# Side-chain swaps in a nanobody against an FAD-linked oxidoreductase

Target, an FAD-linked oxidoreductase from Actinomycetes (possibly a single domain): MRFVEMEYAVPRAALVEALRELKSMIERSPLRVSFPVEVRTAPADDITLSTASGRDSAYIAVHLYKGTPMRRYFSAAEEIFTAHEGRPHWGKLHTRDAAYLAKAYPRFGEFTALRDRLDPDRLFANPYLRRVLGD

Starting nanobody, numbered sequentially along the chain: QVQLQESGGGLVQAGGSLRLSCAASGNTYRTYRMGWYRQAPGKEREFVAAIERSGSTTYADSVKGRFTISRDNAKNTVYLQMNSLKPEDTAVYYCASGARTYWGQGTQVTVSS

Here is the predicted structure of the unmutated complex.
């Protein structure tokens, strides 16, 4: 059986309230969520596109099995995470675009400036990179 | 739990101003996004403005340049300064916190011609 995962990093200080909102959302939902919510922490770093760039971070991961009606659960979870300054794991499910990510990552502009210099013709672009980095 | 209490609504003539307040109590709200929403009779509740913990703000297009959201973390209060009010701004205004998990009871704003 396969599953889909979403993971967001929130500021460490926001962890408890983000979890309370997630619990409240799950309790109001008719959907049975059987997979545990996973939590881990990391200290701040200075890496340009790190989810922990510039802040102590807590990571919250949510899962549903593939084939479960999942859109409402993940949309509601993502709204909770983004309301707490969340930064998505780019290798997992998320719907954020460059407009959001530019605000969420303090050094986002340094990365896009480097991309503009190294790939001005966008030879290495794809639909995902256009969404998360912009044109 | 977070409890939200709005105040400052009332009747005002078109072109006038009002300042709404939303006092938050209970579990801390200072680390979270706060927002204002409104609902006119027969319409769905719509977004008005939001302010992040960092102070960054977002506004609906219909209120940009006329409304200003701000926060006072020492008083656990968020404000909506509404200038140049129009009859179409008439609605019940709601304060919300987090991912709209917590809501106030609303305050009526009526803008007359």

All structures and binding outcomes here are computed, and none has been checked by experiment.

1. G98Y+A99N, both in CDR3, comes out behind the starting design in the prediction. G98 lies just within reach of target E21 and A83, while A99 hydrogen-bonds to E21 through its backbone and rests against target E79 and I80. The variant cannot be placed reliably, perhaps because the larger side chains crowd the loop. The starting design remains the incumbent.

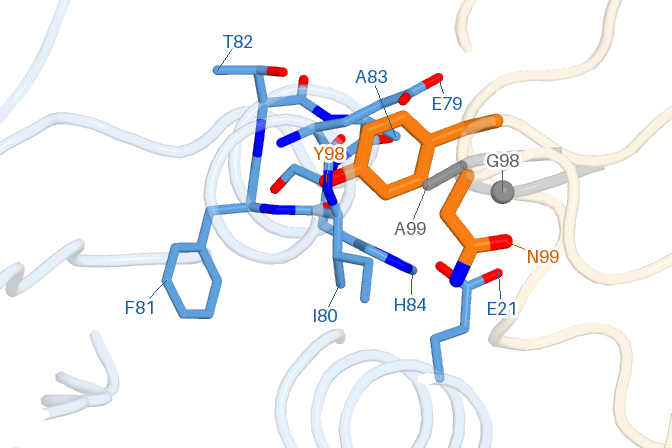
G98Y+A99N overlaid on the earlier pose near target E21, E79, I80 and A83, with old side chains gray, new ones orange and target residues blue. These views use one predicted model apiece and draw its polar contacts as dashes; the discussion ignores those that don't recur across predictions.

2. R53G+G98I is a predicted loss. R53 in CDR2 only grazes target E85, so it has little direct contact to lose, yet no dependable binding mode emerges. Both trials that replace G98 lose, which may mean CDR3 needs glycine's small size or flexibility, though neither tests that swap alone.

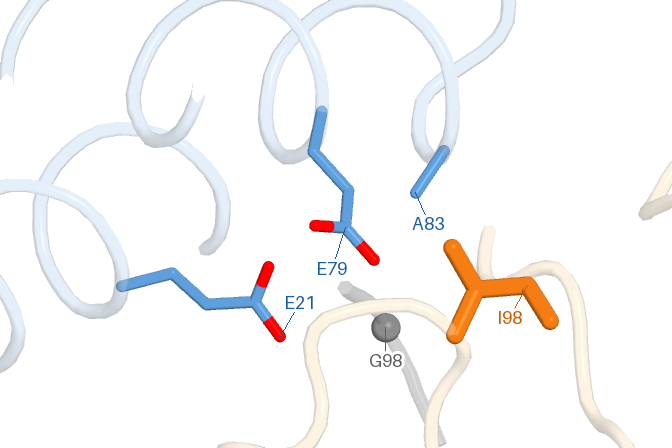
G98I overlaid on the earlier pose beside target E21, E79 and A83.

3. With S56L+Y102L, predicted binding is weaker. S56 in CDR2 merely brushes target K103, but Y102 in CDR3 hydrogen-bonds to target E17 and lies against E21. Leucine cannot make that bond, a plausible reason why the variant's placement is uncertain.

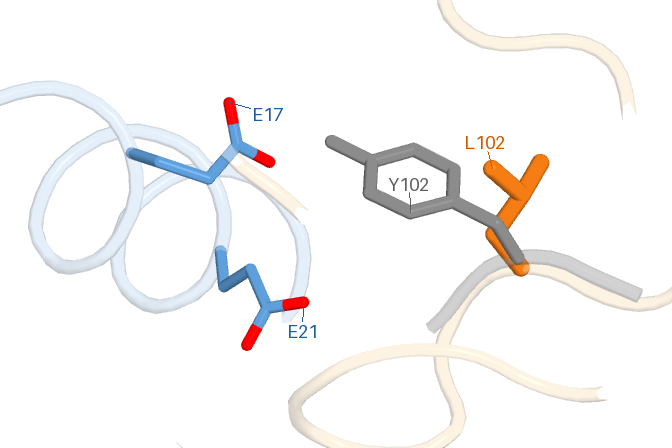
Y102L superimposed on the earlier pose, with target E17 and E21.

4. R33Y+E52L also falls behind in the prediction. R33 in CDR1 sits against target A83, their backbones joined by a hydrogen bond, and E52 in CDR2 skims the same alanine. Tyrosine could keep a backbone bond in principle, and without a trustworthy pose the contacts leave this loss unexplained.

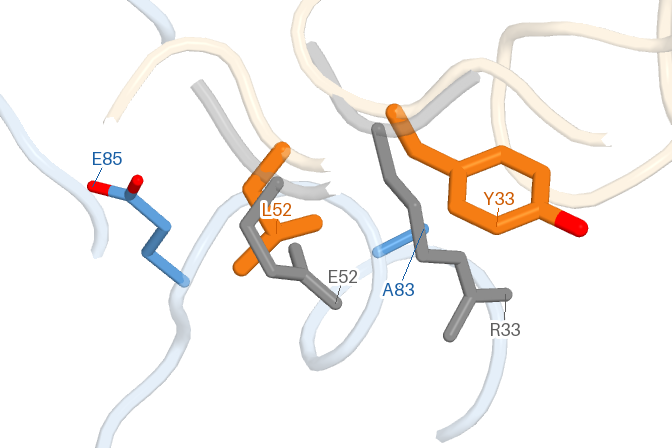
R33Y+E52L on the earlier pose near target A83 and E85.

5. S54R+R100M gives a predicted loss. S54 in CDR2 hardly reaches target E85, whereas R100 in CDR3 forms a salt bridge with target E79. Neutral methionine cannot supply that pairing, which may be why this variant finds no settled position.

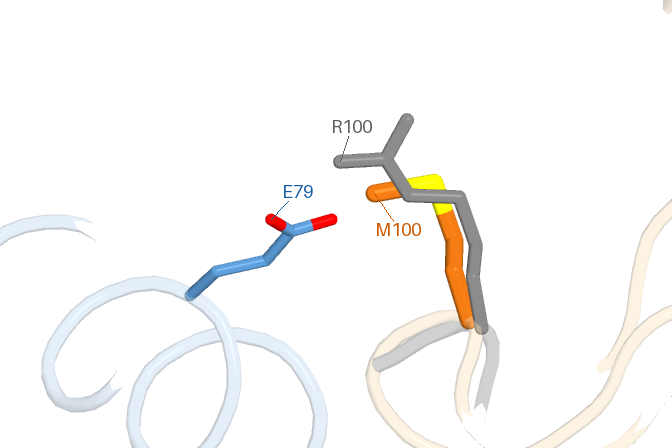
R100M overlaid on the earlier pose next to target E79.

6. E52M+T101I comes out ahead in the prediction and becomes the incumbent. Where E52 only skimmed target A83, M52 packs against target E85, and I101 in CDR3 keeps threonine's contact with target E21. Removing a negative charge near a glutamate plausibly helps, though the swaps are not separated.

The nanobody also shifts. In CDR1, Y32 gains contact with target A13 and a backbone hydrogen bond to E17, but leaves H84. Binder A99 loses target E79, and binder R30 comes close to the like-charged target R20.

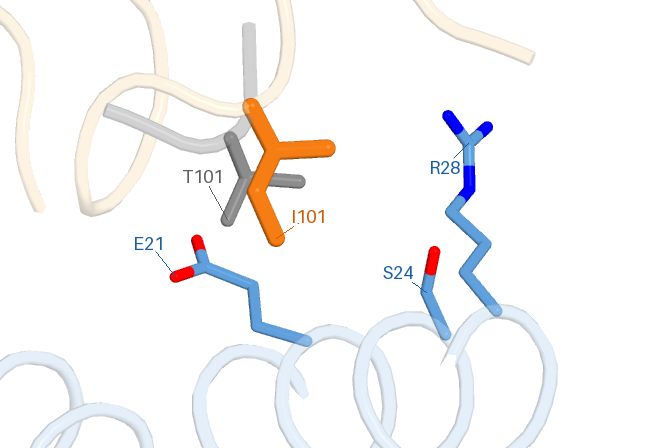
T101I with target E21, S24 and R28.

7. Y29H+R33Q, both in CDR1, brings a large predicted loss. In the incumbent, Y29 leans on target V16, while R33 hydrogen-bonds to the backbone of target A83 and, through its own backbone, to target E17. No reliable complex results. Glutamine may lack arginine's reach, and histidine may be a poorer partner for valine.

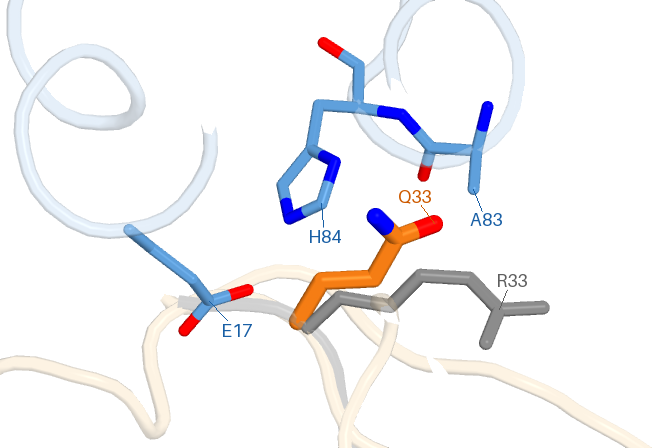
R33Q on the earlier pose, with target E17, A83 and H84.

8. Predicted binding is much weaker with Y32W+S97Q. Y32 nestles against target P11, A13, A14 and E17, and hydrogen-bonds to both E17 and E85. S97 in CDR3 is at the fringe of target E17 and E21. The new pose is uncertain, but tryptophan is bulkier and lacks tyrosine's hydroxyl, so it probably fits this niche poorly.

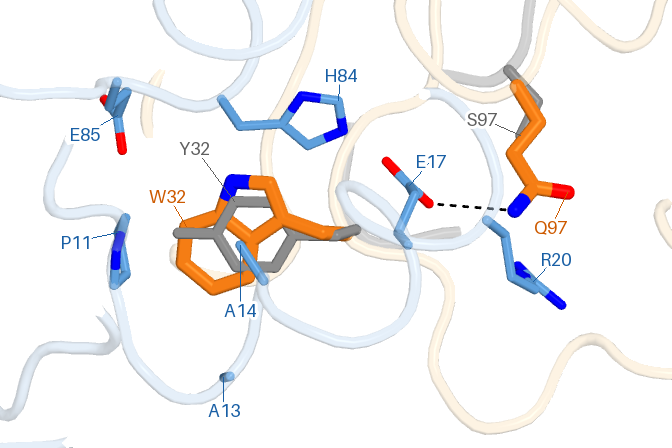
Y32W+S97Q among target P11, A13, A14, E17 and E85.

9. Y32I+R53F lands far behind in the prediction. R53 has only a glancing contact with target A13, so suspicion falls on position 32, where branched isoleucine offers neither a flat ring nor a hydroxyl. The variant has no convincing pose to confirm that reading.

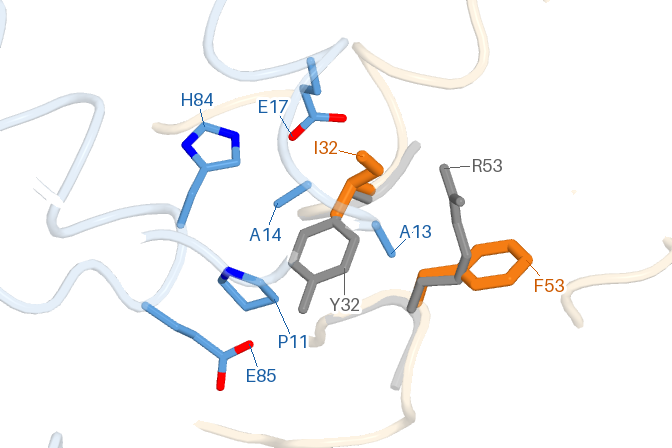
Y32I+R53F superimposed on the earlier pose near target P11, A13, A14 and E85.

10. T31H+I101Y is a predicted gain, and both swaps are carried forward. I101 touched only target E21, while Y101 extends to M25, R28 and I80 as well. In CDR1, H31 gives up the backbone hydrogen bond that T31 made to target E17. The gain therefore seems likelier to come from the ring covering more helical surface, although nothing isolates it.

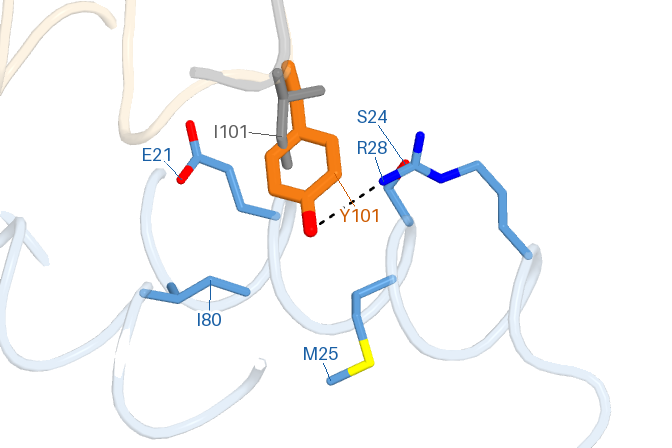
I101Y with target E21, S24, M25, R28 and I80.

11. M52W+Y101I makes predicted binding much weaker. It removes the broadly packed ring at 101, replaces the flexible methionine beside target E85 with a rigid indole, and leaves the docking unresolved. Isoleucine at 101 was acceptable in trial 6, so crowding by W52 may account for much of the damage.

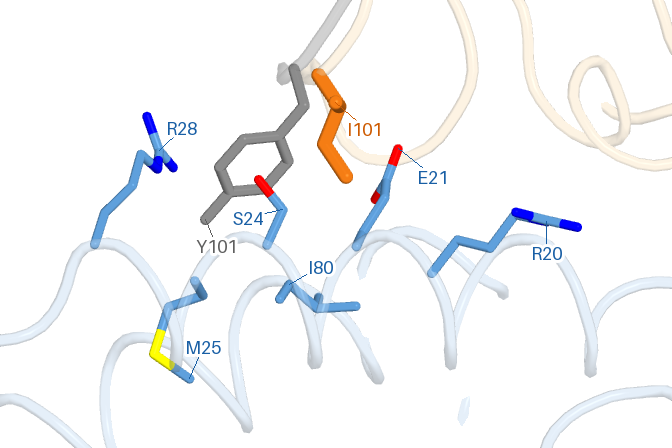
Y101I overlaid on the earlier pose near target E21, M25, R28 and I80.

12. For Y29L+Y32L, the result is a large predicted loss. The swaps remove the rings that meet target V16 and the P11, A13 and A14 patch, and no credible pose remains. Leucine is hydrophobic but cannot hydrogen-bond to target E85 through its side chain, suggesting that greasiness alone is insufficient here.

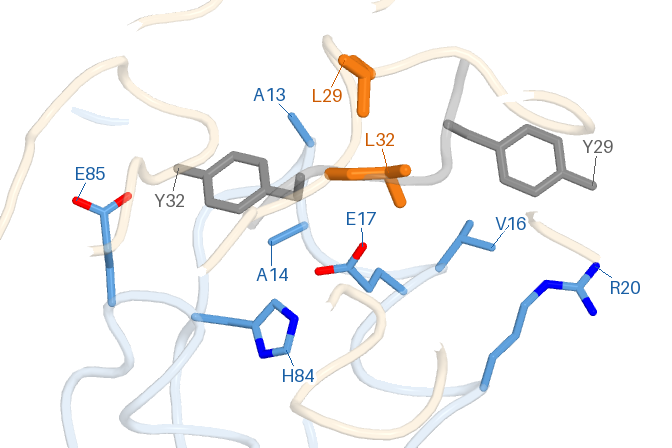
Y29L+Y32L on the earlier pose, with target A13, A14, V16, E17 and E85.

13. R53I+S97Y comes out far behind in the prediction. Both positions were marginal and now engage: I53 packs against target P11, A13 and A14, and Y97 hydrogen-bonds to target E17. However, the nanobody moves, Y32 loses target P11, and R30 leaves target R20. I53 may be competing for the patch Y32 occupies, but the contacts do not fully explain so large a drop.

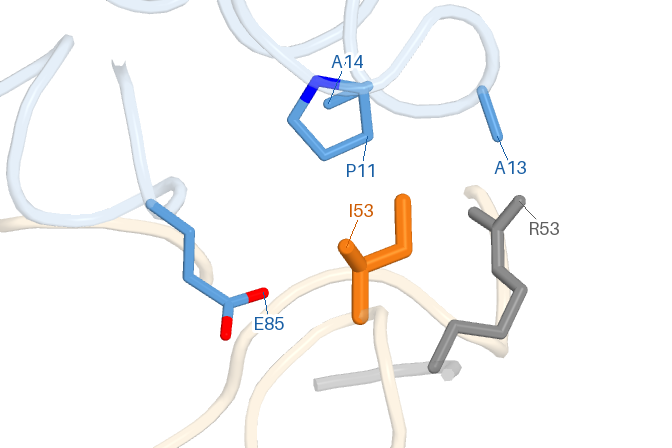
R53I beside target P11, A13, A14 and E85.

14. Y32K+S97V is a large predicted loss too. Lysine might seem suited to target E17 and E85, but its flexible chain is a poor substitute for a ring against proline and alanines. Valine also removes the hydroxyl at 97, near target E17 and E21. With no secure pose, either swap could contribute.

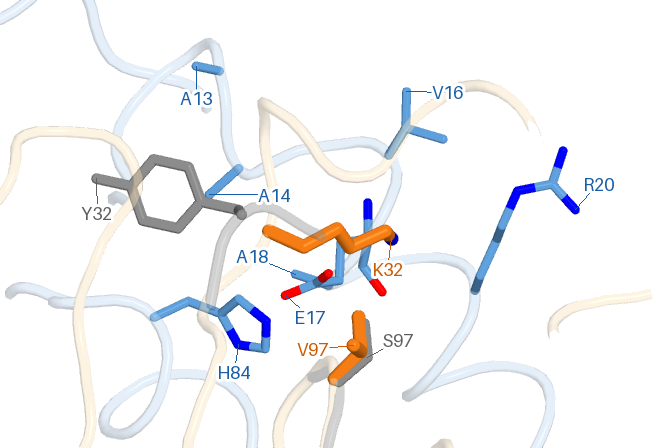
Y32K+S97V superimposed on the earlier pose near target A13, A14, E17 and R20.

15. T58D+A99Y makes predicted binding much stronger and takes over as the incumbent. T58 in CDR2 had no consistent contact, whereas D58 forms a salt bridge with target K103. Y99 keeps alanine's backbone bond to target E21 and its contact with I80, and adds E79 and A83.

Elsewhere, binder S54 gains a hydrogen bond to target E85, and Y101 trades target R28 for R20. Binder R30 stops packing against R20, and R100 loses its salt bridge to target E79, so that bridge appears dispensable here. The new charge pair and the wider aromatic packing may both drive the gain.

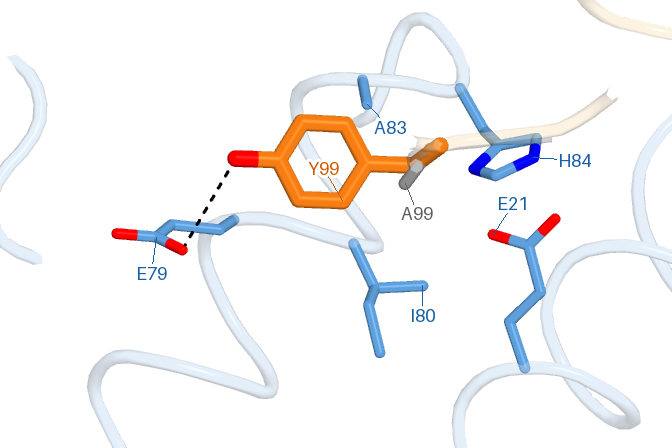
A99Y with target E21, E79, I80, A83 and H84.

16. G98N+Y101R falls far behind in the prediction. G98 sits at the edge of target E17 and E21, and Y101 lies along target R20, E21 and S24. The variant cannot be positioned with confidence. Arginine could pair with E21, but it sacrifices the ring and may be repelled by R20, while losing glycine may again strain the loop.

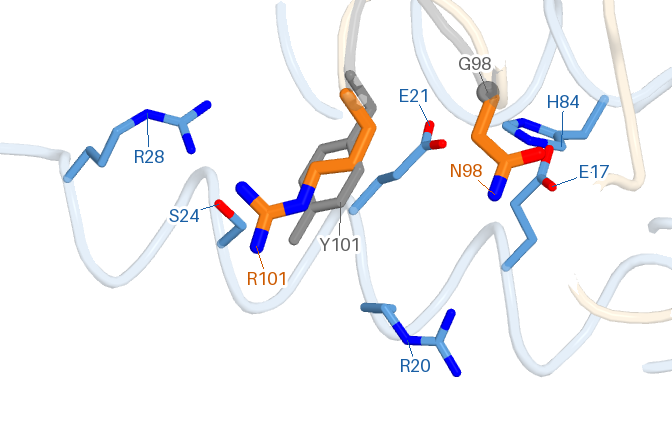
G98N+Y101R overlaid on the earlier pose near target E17, R20, E21, S24 and R28.

The best design is the incumbent from trial 15. It carries T31H+E52M+T58D+A99Y+T101Y, has a confidently modelled interface and comes out far ahead of the start in the prediction.

Final sequence: QVQLQESGGGLVQAGGSLRLSCAASGNTYRHYRMGWYRQAPGKEREFVAAIMRSGSTDYADSVKGRFTISRDNAKNTVYLQMNSLKPEDTAVYYCASGYRYYWGQGTQVTVSS

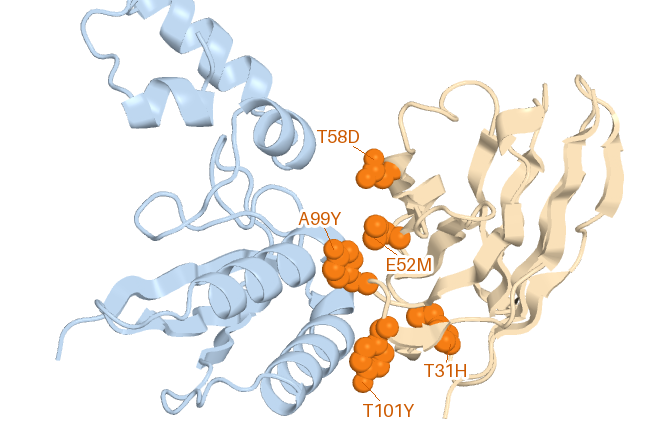
The whole final complex, with the target pale blue, the nanobody pale orange and side chains that differ from the start as orange spheres.

Against this target, the predictions favor tyrosines laid on the helical surface, supported by polar contacts. Binder Y32 covers target P11, A13 and A14 and bonds to E17 and E85. Y99 covers target E79, I80 and A83, and Y101 covers target R20, E21 and S24. Around them, the favored binder keeps R33 against target A83, a flexible, neutral methionine at 52 and small hydrogen-bonding serines at 54 and 56 beside target E85, and an acidic residue at 58 facing target K103.

The cautions are inferences, since every swap came paired with another. The predictions disfavor replacing binder Y32, R33 or G98, putting tryptophan at 52, or giving up the ring at 101. They also argue against adding contacts at 53 and 97 when that disturbs the seating of Y32.